The surface our binder covers is an acidic run of strand on an NlpE-like protein from Flavobacteriaceae, together with a few neighbouring strand and loop residues.

Here is the target: MKSKNIIQIVMVAFFMLTLSSFKNIQNAKTITAVFDGAEDYGYNFIFTNDDEDERTITFQNINNDVLKSFDLNSDALIGTKMKVTYTTEILVEEDEDGFEIETEASTITKLEKVK

And here is the starting binder, a nanobody: EVQLVESGGGLVQAGDSLRLSCTASGRISSDYDMAWFRQAPGKEREFVSVISGDGSSTDYADSVRGRFSISADSAKNTVYLQMNSLKPEDTAVYYCAVQRGYEDYLTRAIVVRRHWGQGTQVTVSS

Predicted structure:
């Protein structure tokens, strides 16, 4: 049941995201932010917006090749300023009341240290 | 329990105007947005327009910006899509939706909870 539901979600998200996947790939975003540690839900970064407010952004996923180059699962990189390139996927489910639940999930696709 | 019923679709000529309506059968909280999506044959459903629950904010897909206008009549639980300067590529089933976005405080992911109407066909002949 678990693997069938995961496959079903991915297939639905793929159909719903065909243009969104192109937009996410074509509209990949890059920000500069400071790594603030990993949790089981994802990777936390702090960035400063144009109004000089600090904000947390959380990336749910990271490409394996990026993680091999920057081990975000350890504390060693906390406080490191990085350029973070990421994409966003839409995952679609149905809740028990019949409502469609779309969840945005962001994946880190590139990291660079900033000097 | 909320039912959404679209109406106003039909067959028109290129350059014509058409007004779609979407009526909710029950009260919809101002925390919810009302949106229009469309699905052309063989294509994925795509965003068209959205209006915030209090009516203060609207947005449009680039392909319809300047031609389509969304509005709401909260006394009638109704949202409208005024479609001007229609083109054959606007041919689609148009769906109304009620939706609410939020950030999951545990995962920080953006979540949209959405309920769809049945759809209304719009056909624009050249």
């Amino acid at each position: 049941m678990k693997s069938k539901n995961i496959i079903q979600i991915v297939m639905v998200a793929f159909f719903m995201l065909t243009l969104s996947s192109f937009k996410n790939i074509q509209n990949a975003k890059t920000i500069t932010a400071v790594f603030d540690g990993a949790e089981d839900y994802g990777y936390n970064f702090i960035f400063t917006n144009d109004d000089e407010d600090e904000r947390t952004i959380t990336f749910q996923n990271i490409n394996n090749d990026v993680l091999k180059s920057f081990d975000l699962n350890s504390d060693a990189l906390i406080g490191t300023k990085m350029k973070v390139t990421y994409t966003t996927e839409i995952l679609v489910e149905e809740d028990e009341d019949g409502f469609e639940i779309e969840t945005e999930a962001s994946t880190i696709t590139k990291l660079e240290k900033v000097k | 329990e909320v039912q959404l019923v679209e109406s106003g679709g039909g067959l028109v000529q290129a350059g014509d105007s058409l007004r779609l309506s979407c009526t909710a059968s029950g009260r919809i909280s101002s925390d919810y947005d009302m949106a229009w999506f469309r699905q052309a044959p063989g294509k994925e459903r795509e965003f068209v327009s959205v209006i915030s629950g209090d009516g203060s904010s609207t947005d449009y897909a680039d392909s319809v910006r300047g031609r389509f206008s969304i509005s709401a009549d909260s006394a009638k639980n109704t949202v409208y899509l005024q479609m001007n300067s229609l083109k054959p590529e606007d041919t689609a089933v148009y769906y109304c939706a009620v939706q609410r976005g939020y950030e999951d405080y545990l995962t920080r992911a953006i979540v949209v909870r959405r309920h769809w109407g049945q759809g209304t066909q719009v056909t624009v002949s050249s």

Whatever I say about binding comes from computed assessments of modelled structures, with no experiment behind it. Numbering runs sequentially along each chain, without an antibody scheme. Mutations are always in the nanobody, and in CDR3 unless I say otherwise. Each round is compared with the reference, the best design so far.

We begin with Leu106 to Phe, Thr107 to Met and Arg114 to Thr. Leu106 grazes target Tyr41, while Thr107 rests on it and makes a backbone hydrogen bond to target Gln60. Arg114 pairs backbones with target Glu100 and forms salt bridges to Glu100 and Glu102. As I read the prediction, the trio is a loss for binding. No reliable pose emerges. Losing the salt bridges may matter, but the three effects cannot be separated.

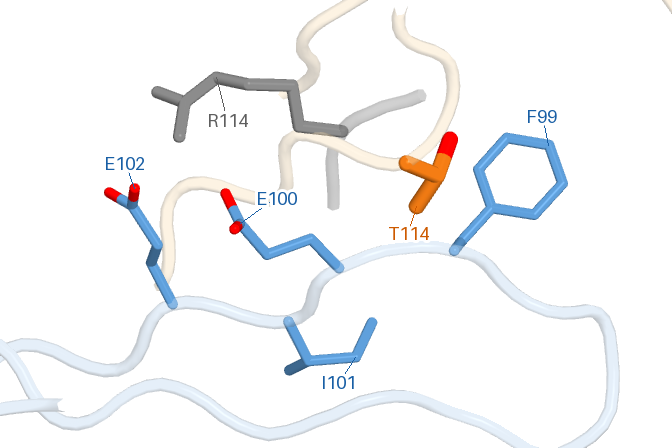
Arg114 to Thr beside target Glu100 and Glu102, with the old side chain gray, the new one orange and the target blue. Each close-up shows one of several predicted models, with close polar atoms joined by dashes; the text goes by what most predictions agree on, which may be fewer bonds.

Next comes Ile110 to Pro. The isoleucine lies against target Glu104, their backbones hydrogen-bonded. With this mutation, contact with the target should strengthen. Both interactions survive, the bond presumably using proline's carbonyl, since it has no amide hydrogen. Its ring may steady the loop. Pro110 enters the reference.

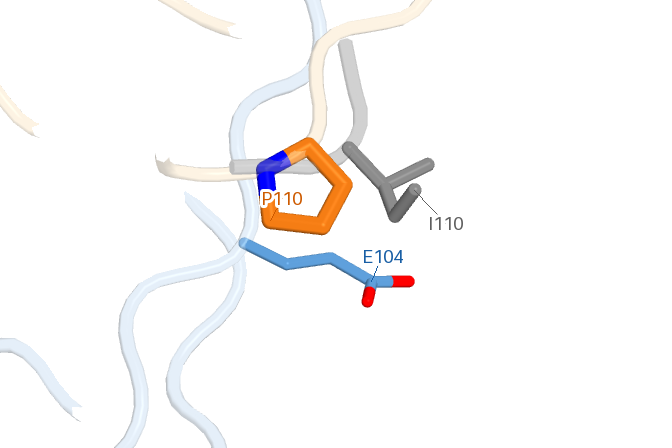
Ile110 to Pro beside target Glu104.

Now Arg113 to Tyr. This arginine forms salt bridges with target Asp95 and Asp97 and lies against Phe99 and Ile101. Per the model, the mutation probably impairs recognition severely. The variant cannot be placed with confidence. Tyrosine could offer packing, but has no positive charge for the aspartates.

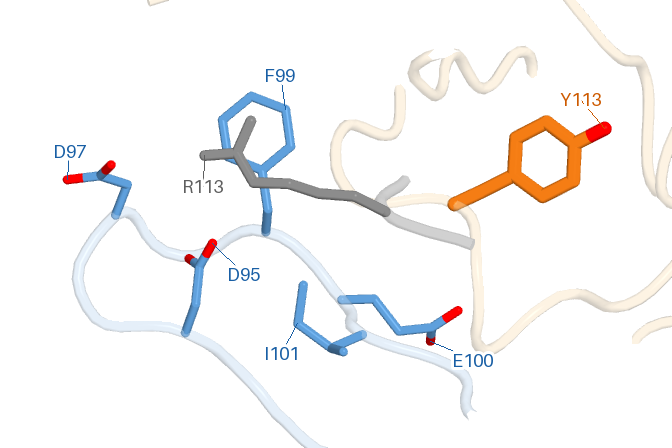
Arg113 to Tyr near target Asp95, Asp97, Phe99 and Ile101.

Round four combines Tyr102 to His, Thr107 to Asn and Val112 to Leu. Tyr102 brushes target Ile101, Thr107 bonds to target Gln60, and Val112 pairs backbones with target Glu102. So, this variant versus the reference: it is predicted to bind far more weakly. There is no trustworthy pose, and no single mutation can be blamed.

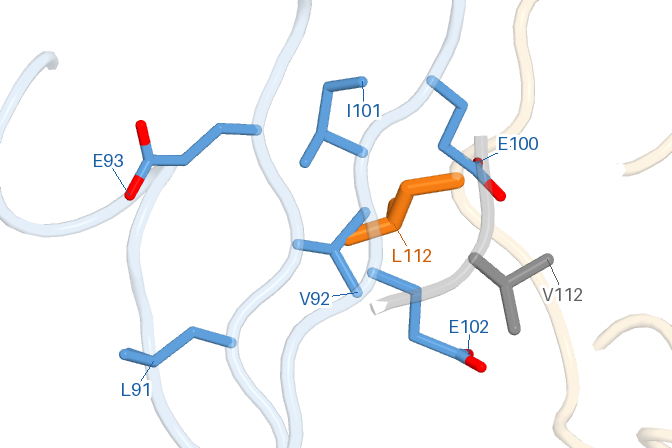
Val112 to Leu near target Glu100, Ile101 and Glu102.

Then we have Leu106 to Arg, Arg108 to Ile and Ala109 to Arg. On the target, Leu106 skims Tyr41, Arg108 rests on Tyr41 and Thr58, and Ala109 touches Gln60. The way I see it, this is a large predicted loss, and the pose becomes uncertain. Apparently, extra positive charge is not enough in itself, even against an acidic surface.

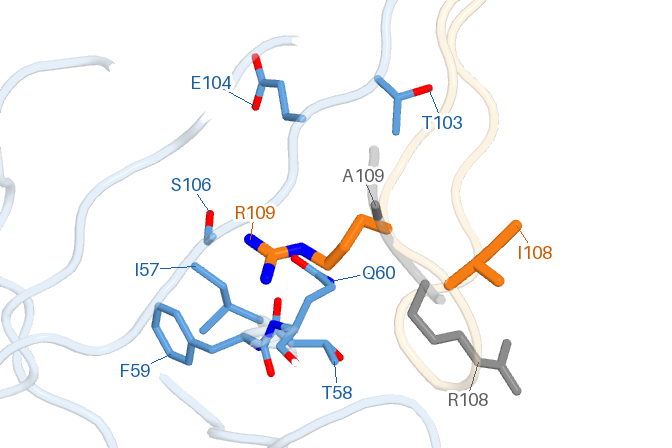
Arg108 to Ile and Ala109 to Arg near target Thr58, Gln60 and Thr103.

Take Val111 to Ser, where the valine sits against target Thr103. When we apply it, contact should weaken. The binder adopts a different pose, and the serine finds no lasting partner. Valine's branched, strand-favoring side chain may help hold this segment in shape.

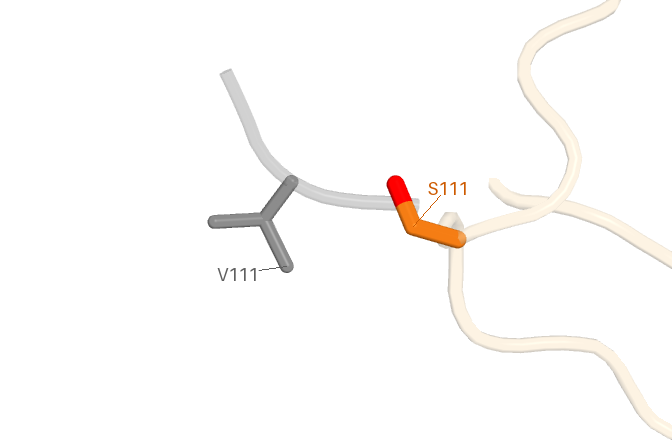
Val111 to Ser, with no target residue close enough to draw.

Round seven is Arg114 to Tyr, at the residue that bonds to the backbone of target Glu100 and bridges to Glu100 and Glu102. The model says this probably damages recognition badly. It finds no convincing pose. Tyrosine could in principle keep the backbone bond, so I suspect the missing charge, which also fits round one.

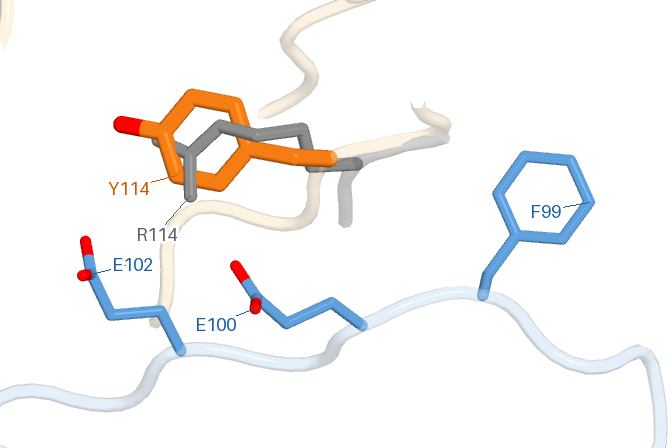
Arg114 to Tyr near target Phe99, Glu100 and Glu102.

Next door is His115 to Leu, with the histidine lying on target Phe99. Set against the reference, the variant is expected to bind more tightly. Leucine keeps that contact, although the binder's framework residue Trp116 stops packing against target Glu100. A less polar side chain plausibly suits the phenyl ring better. We carry Leu115 forward.

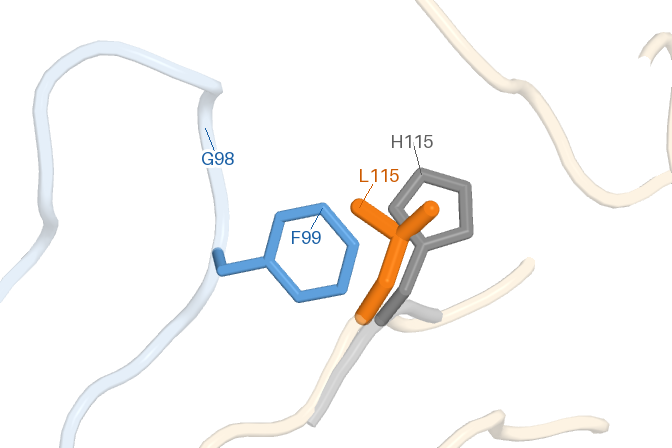
His115 to Leu beside target Gly98 and Phe99.

Now Val112 to Thr, where valine pairs backbones with target Glu102. To my eye, the prediction is a heavy loss for binding. No dependable pose remains. Threonine has nearly valine's shape and could make the same bond, so the contacts do not explain this.

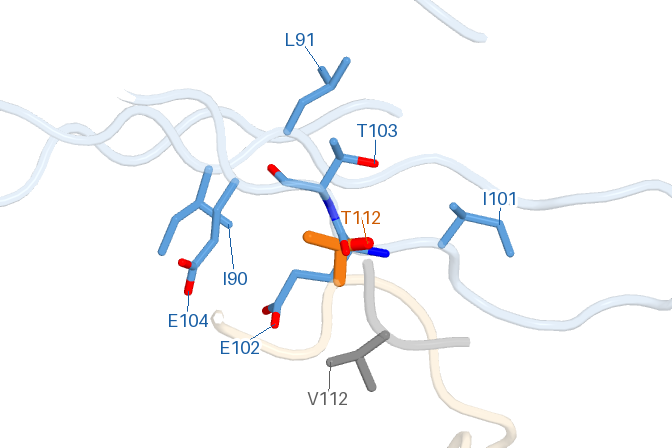
Val112 to Thr near target Ile101, Glu102 and Thr103.

Consider Leu106 to Asp, at a residue that only grazes target Tyr41. Once it is applied, contact should persist about unchanged. The pose shifts, and aspartate brushes Tyr41 just as lightly. The position seems peripheral enough to accept a negative charge. The reference keeps leucine.

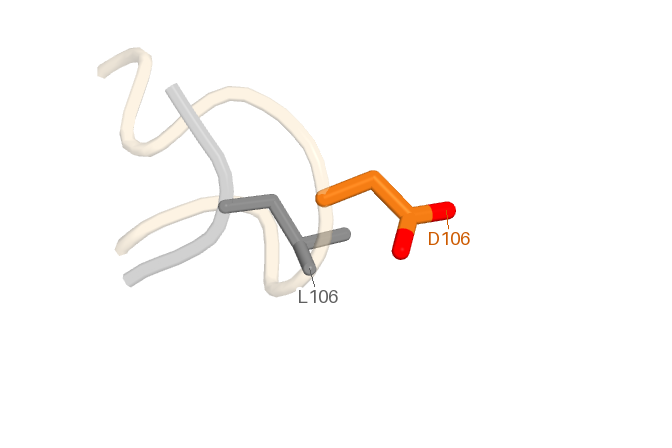
Leu106 to Asp, with no target residue in view.

Round eleven joins Leu106 to Asp, Ala109 to Lys and Val112 to Thr. The old residues touch target Tyr41, Gln60 and Glu102, respectively. Per the model, the combination probably enhances recognition. In a shifted pose, Lys109 lies along target Gln60, Thr103, Glu104 and Ala105, reaching much further than alanine. Asp106 still skims Tyr41 and Thr112 keeps the backbone bond, while Val111 loses its contact with target Thr103.

Neither Asp106 nor Thr112 helped alone, so I suspect the lysine, whose long chain can pack while its charge suits the acidic surroundings. All three enter the reference.

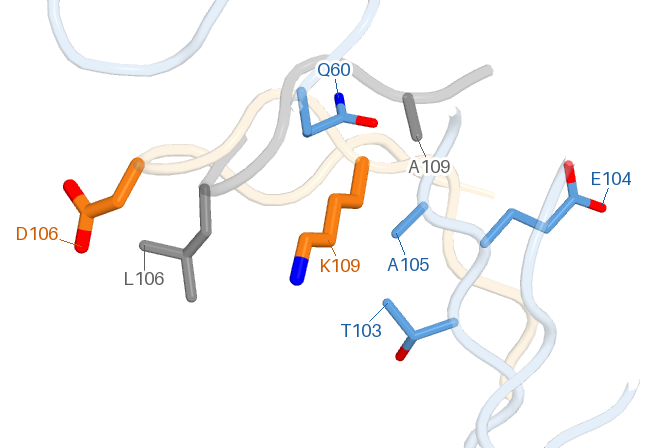
Ala109 to Lys and Leu106 to Asp, with target Gln60, Thr103, Glu104 and Ala105.

Next, the binder's Glu103 goes to Thr. The glutamate has no persistent contact with the target. So, variant versus reference: they are predicted to bind about equally. The pose moves, but threonine finds no partner either, which probably explains the indifference. We keep glutamate.

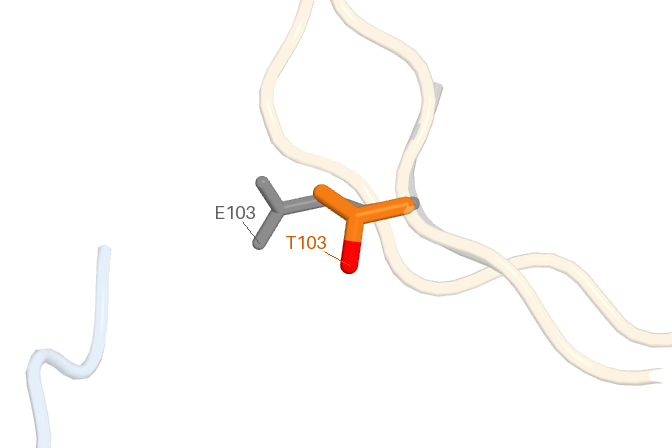
Binder Glu103 to Thr, with no target residue near enough to show.

Now Ser57 to Arg in CDR2, with Asp106 to Leu and Lys109 to Ala. Ser57 has no regular partner, Asp106 brushes target Tyr41, and Lys109 spans target Gln60 and Thr103 through Ala105. I read this as a large predicted loss, with no credible pose. Removing lysine is a likely cause, though this round does not isolate it.

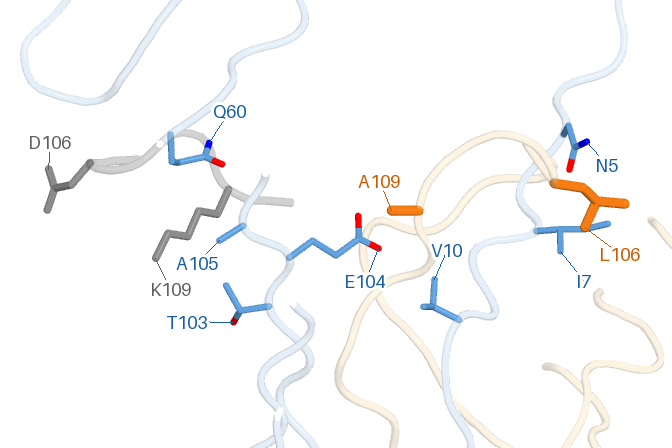
Lys109 to Ala and Asp106 to Leu, with target Gln60, Thr103, Glu104 and Ala105.

We turn to Tyr102 to Phe. In the current reference, this tyrosine makes no sustained contact with the target. With the mutation in place, binding should weaken sharply. The model cannot settle on a pose, and the contacts offer no explanation. Perhaps the hydroxyl supports the loop's own shape; the histidine in round four lacked it too.

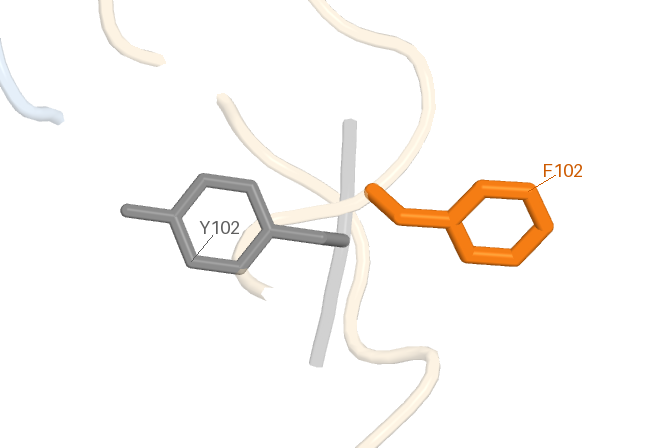
Tyr102 to Phe, with no target residue in range.

Then Pro110 to Arg, where proline rests on target Glu104 and bonds to its backbone. According to the model, recognition probably stays intact. Arginine keeps the bond, loses the packing and adds no salt bridge. The backbone bond seems to be the constant here, and proline's rigidity is dispensable in this setting. Still, with no gain, proline stays.

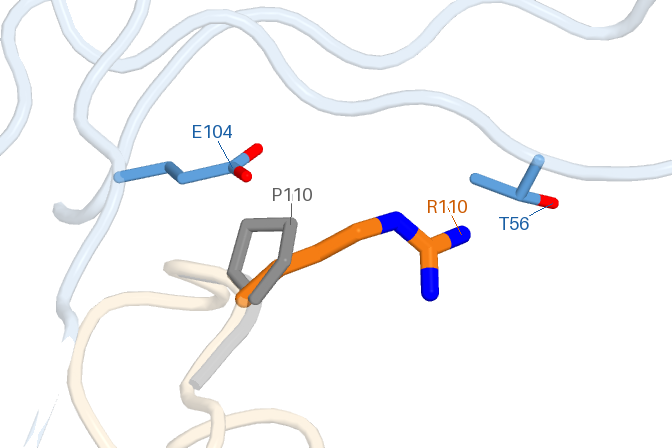
Pro110 to Arg near target Thr56 and Glu104.

Round sixteen is Arg113 to Ile, at the residue linking target Asp95, Asp97, Phe99 and Ile101. Compared with the reference, the variant is predicted to bind much more weakly. It yields no reliable pose. As with tyrosine, a side chain able to pack apparently cannot replace the salt bridges.

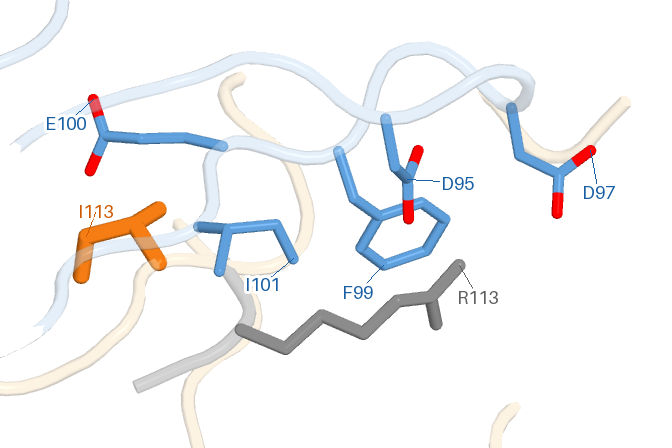
Arg113 to Ile near target Asp95, Asp97, Phe99 and Ile101.

Now Lys109 to Ala alone, at the residue covering target Gln60, Thr103, Glu104 and Ala105. The way I see it, the modelled loss is severe. The pose is no longer trustworthy. This isolates the lysine: with Asp106 and Thr112 present, the design depends on it, probably for its broad packing.

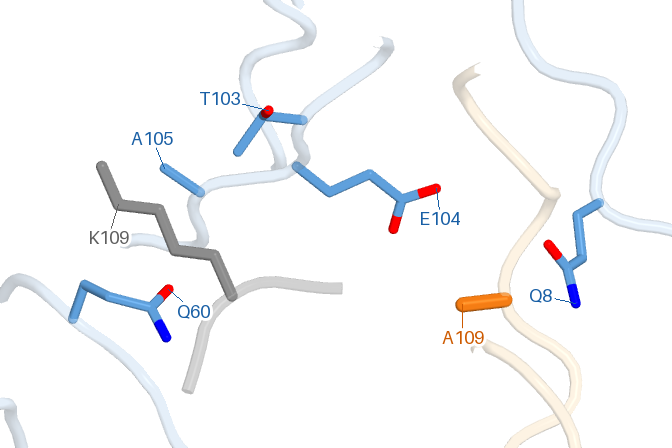
Lys109 to Ala near target Gln60, Thr103, Glu104 and Ala105.

Take Leu115 to Tyr, with leucine resting on target Phe99. On applying it, contact should hold about steady. Tyrosine keeps Phe99 and also reaches target Gly98, without a clear benefit. Either side chain seems to cover the ring adequately, and leucine stays.

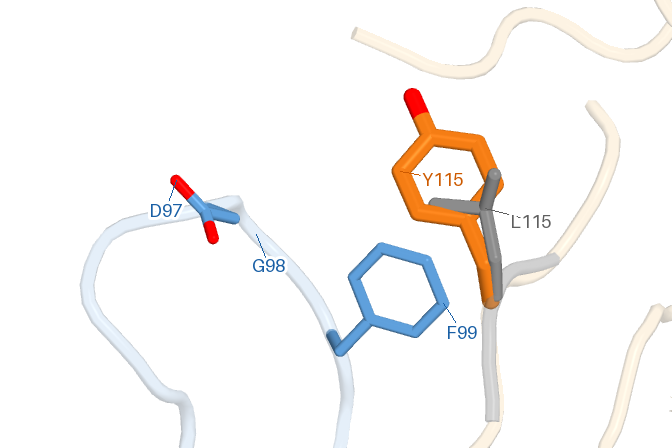
Leu115 to Tyr near target Asp97, Gly98 and Phe99.

The best design overall is therefore the one from round eleven, carrying Asp106, Lys109, Pro110, Thr112 and Leu115. It is predicted to bind far better than the start, though its modelled interface is only moderately confident.

Here is its sequence: EVQLVESGGGLVQAGDSLRLSCTASGRISSDYDMAWFRQAPGKEREFVSVISGDGSSTDYADSVRGRFSISADSAKNTVYLQMNSLKPEDTAVYYCAVQRGYEDYDTRKPVTRRLWGQGTQVTVSS

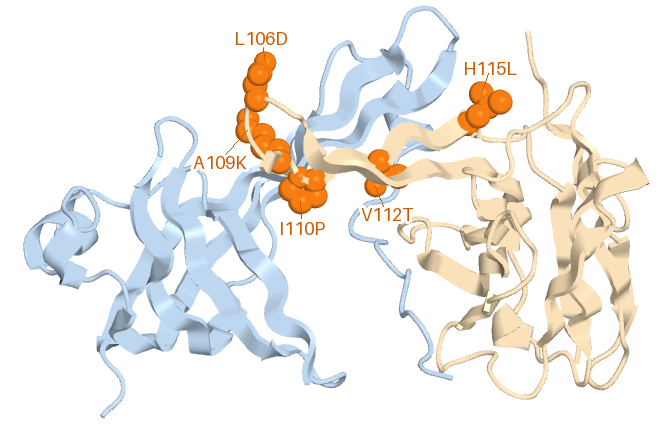
The final complex, with the target pale blue, the binder pale orange and the mutated side chains as orange spheres.

So what does this target want? The predictions favor a CDR3 laid along its strand, with binder positions 110, 112 and 114 pairing backbones with target Glu104, Glu102 and Glu100. They favor arginine at binder 113 for target Asp95 and Asp97, and at 114 for target Glu100. Lysine at binder 109 covers target Gln60 and Thr103 through Ala105, and leucine or tyrosine at 115 suits target Phe99. Around this core, binder Thr107, Arg108 and Trp116 meet target Gln60, the Tyr41 and Thr58 pair, and Glu100, respectively, though none was tested alone.

Binder positions 103, 106 and 110 allow some latitude. The predictions argue against uncharged replacements at 113 or 114, serine at 111, and threonine at 112 without Lys109. They also favor keeping the binder's Tyr102, even though it makes no lasting contact with the target.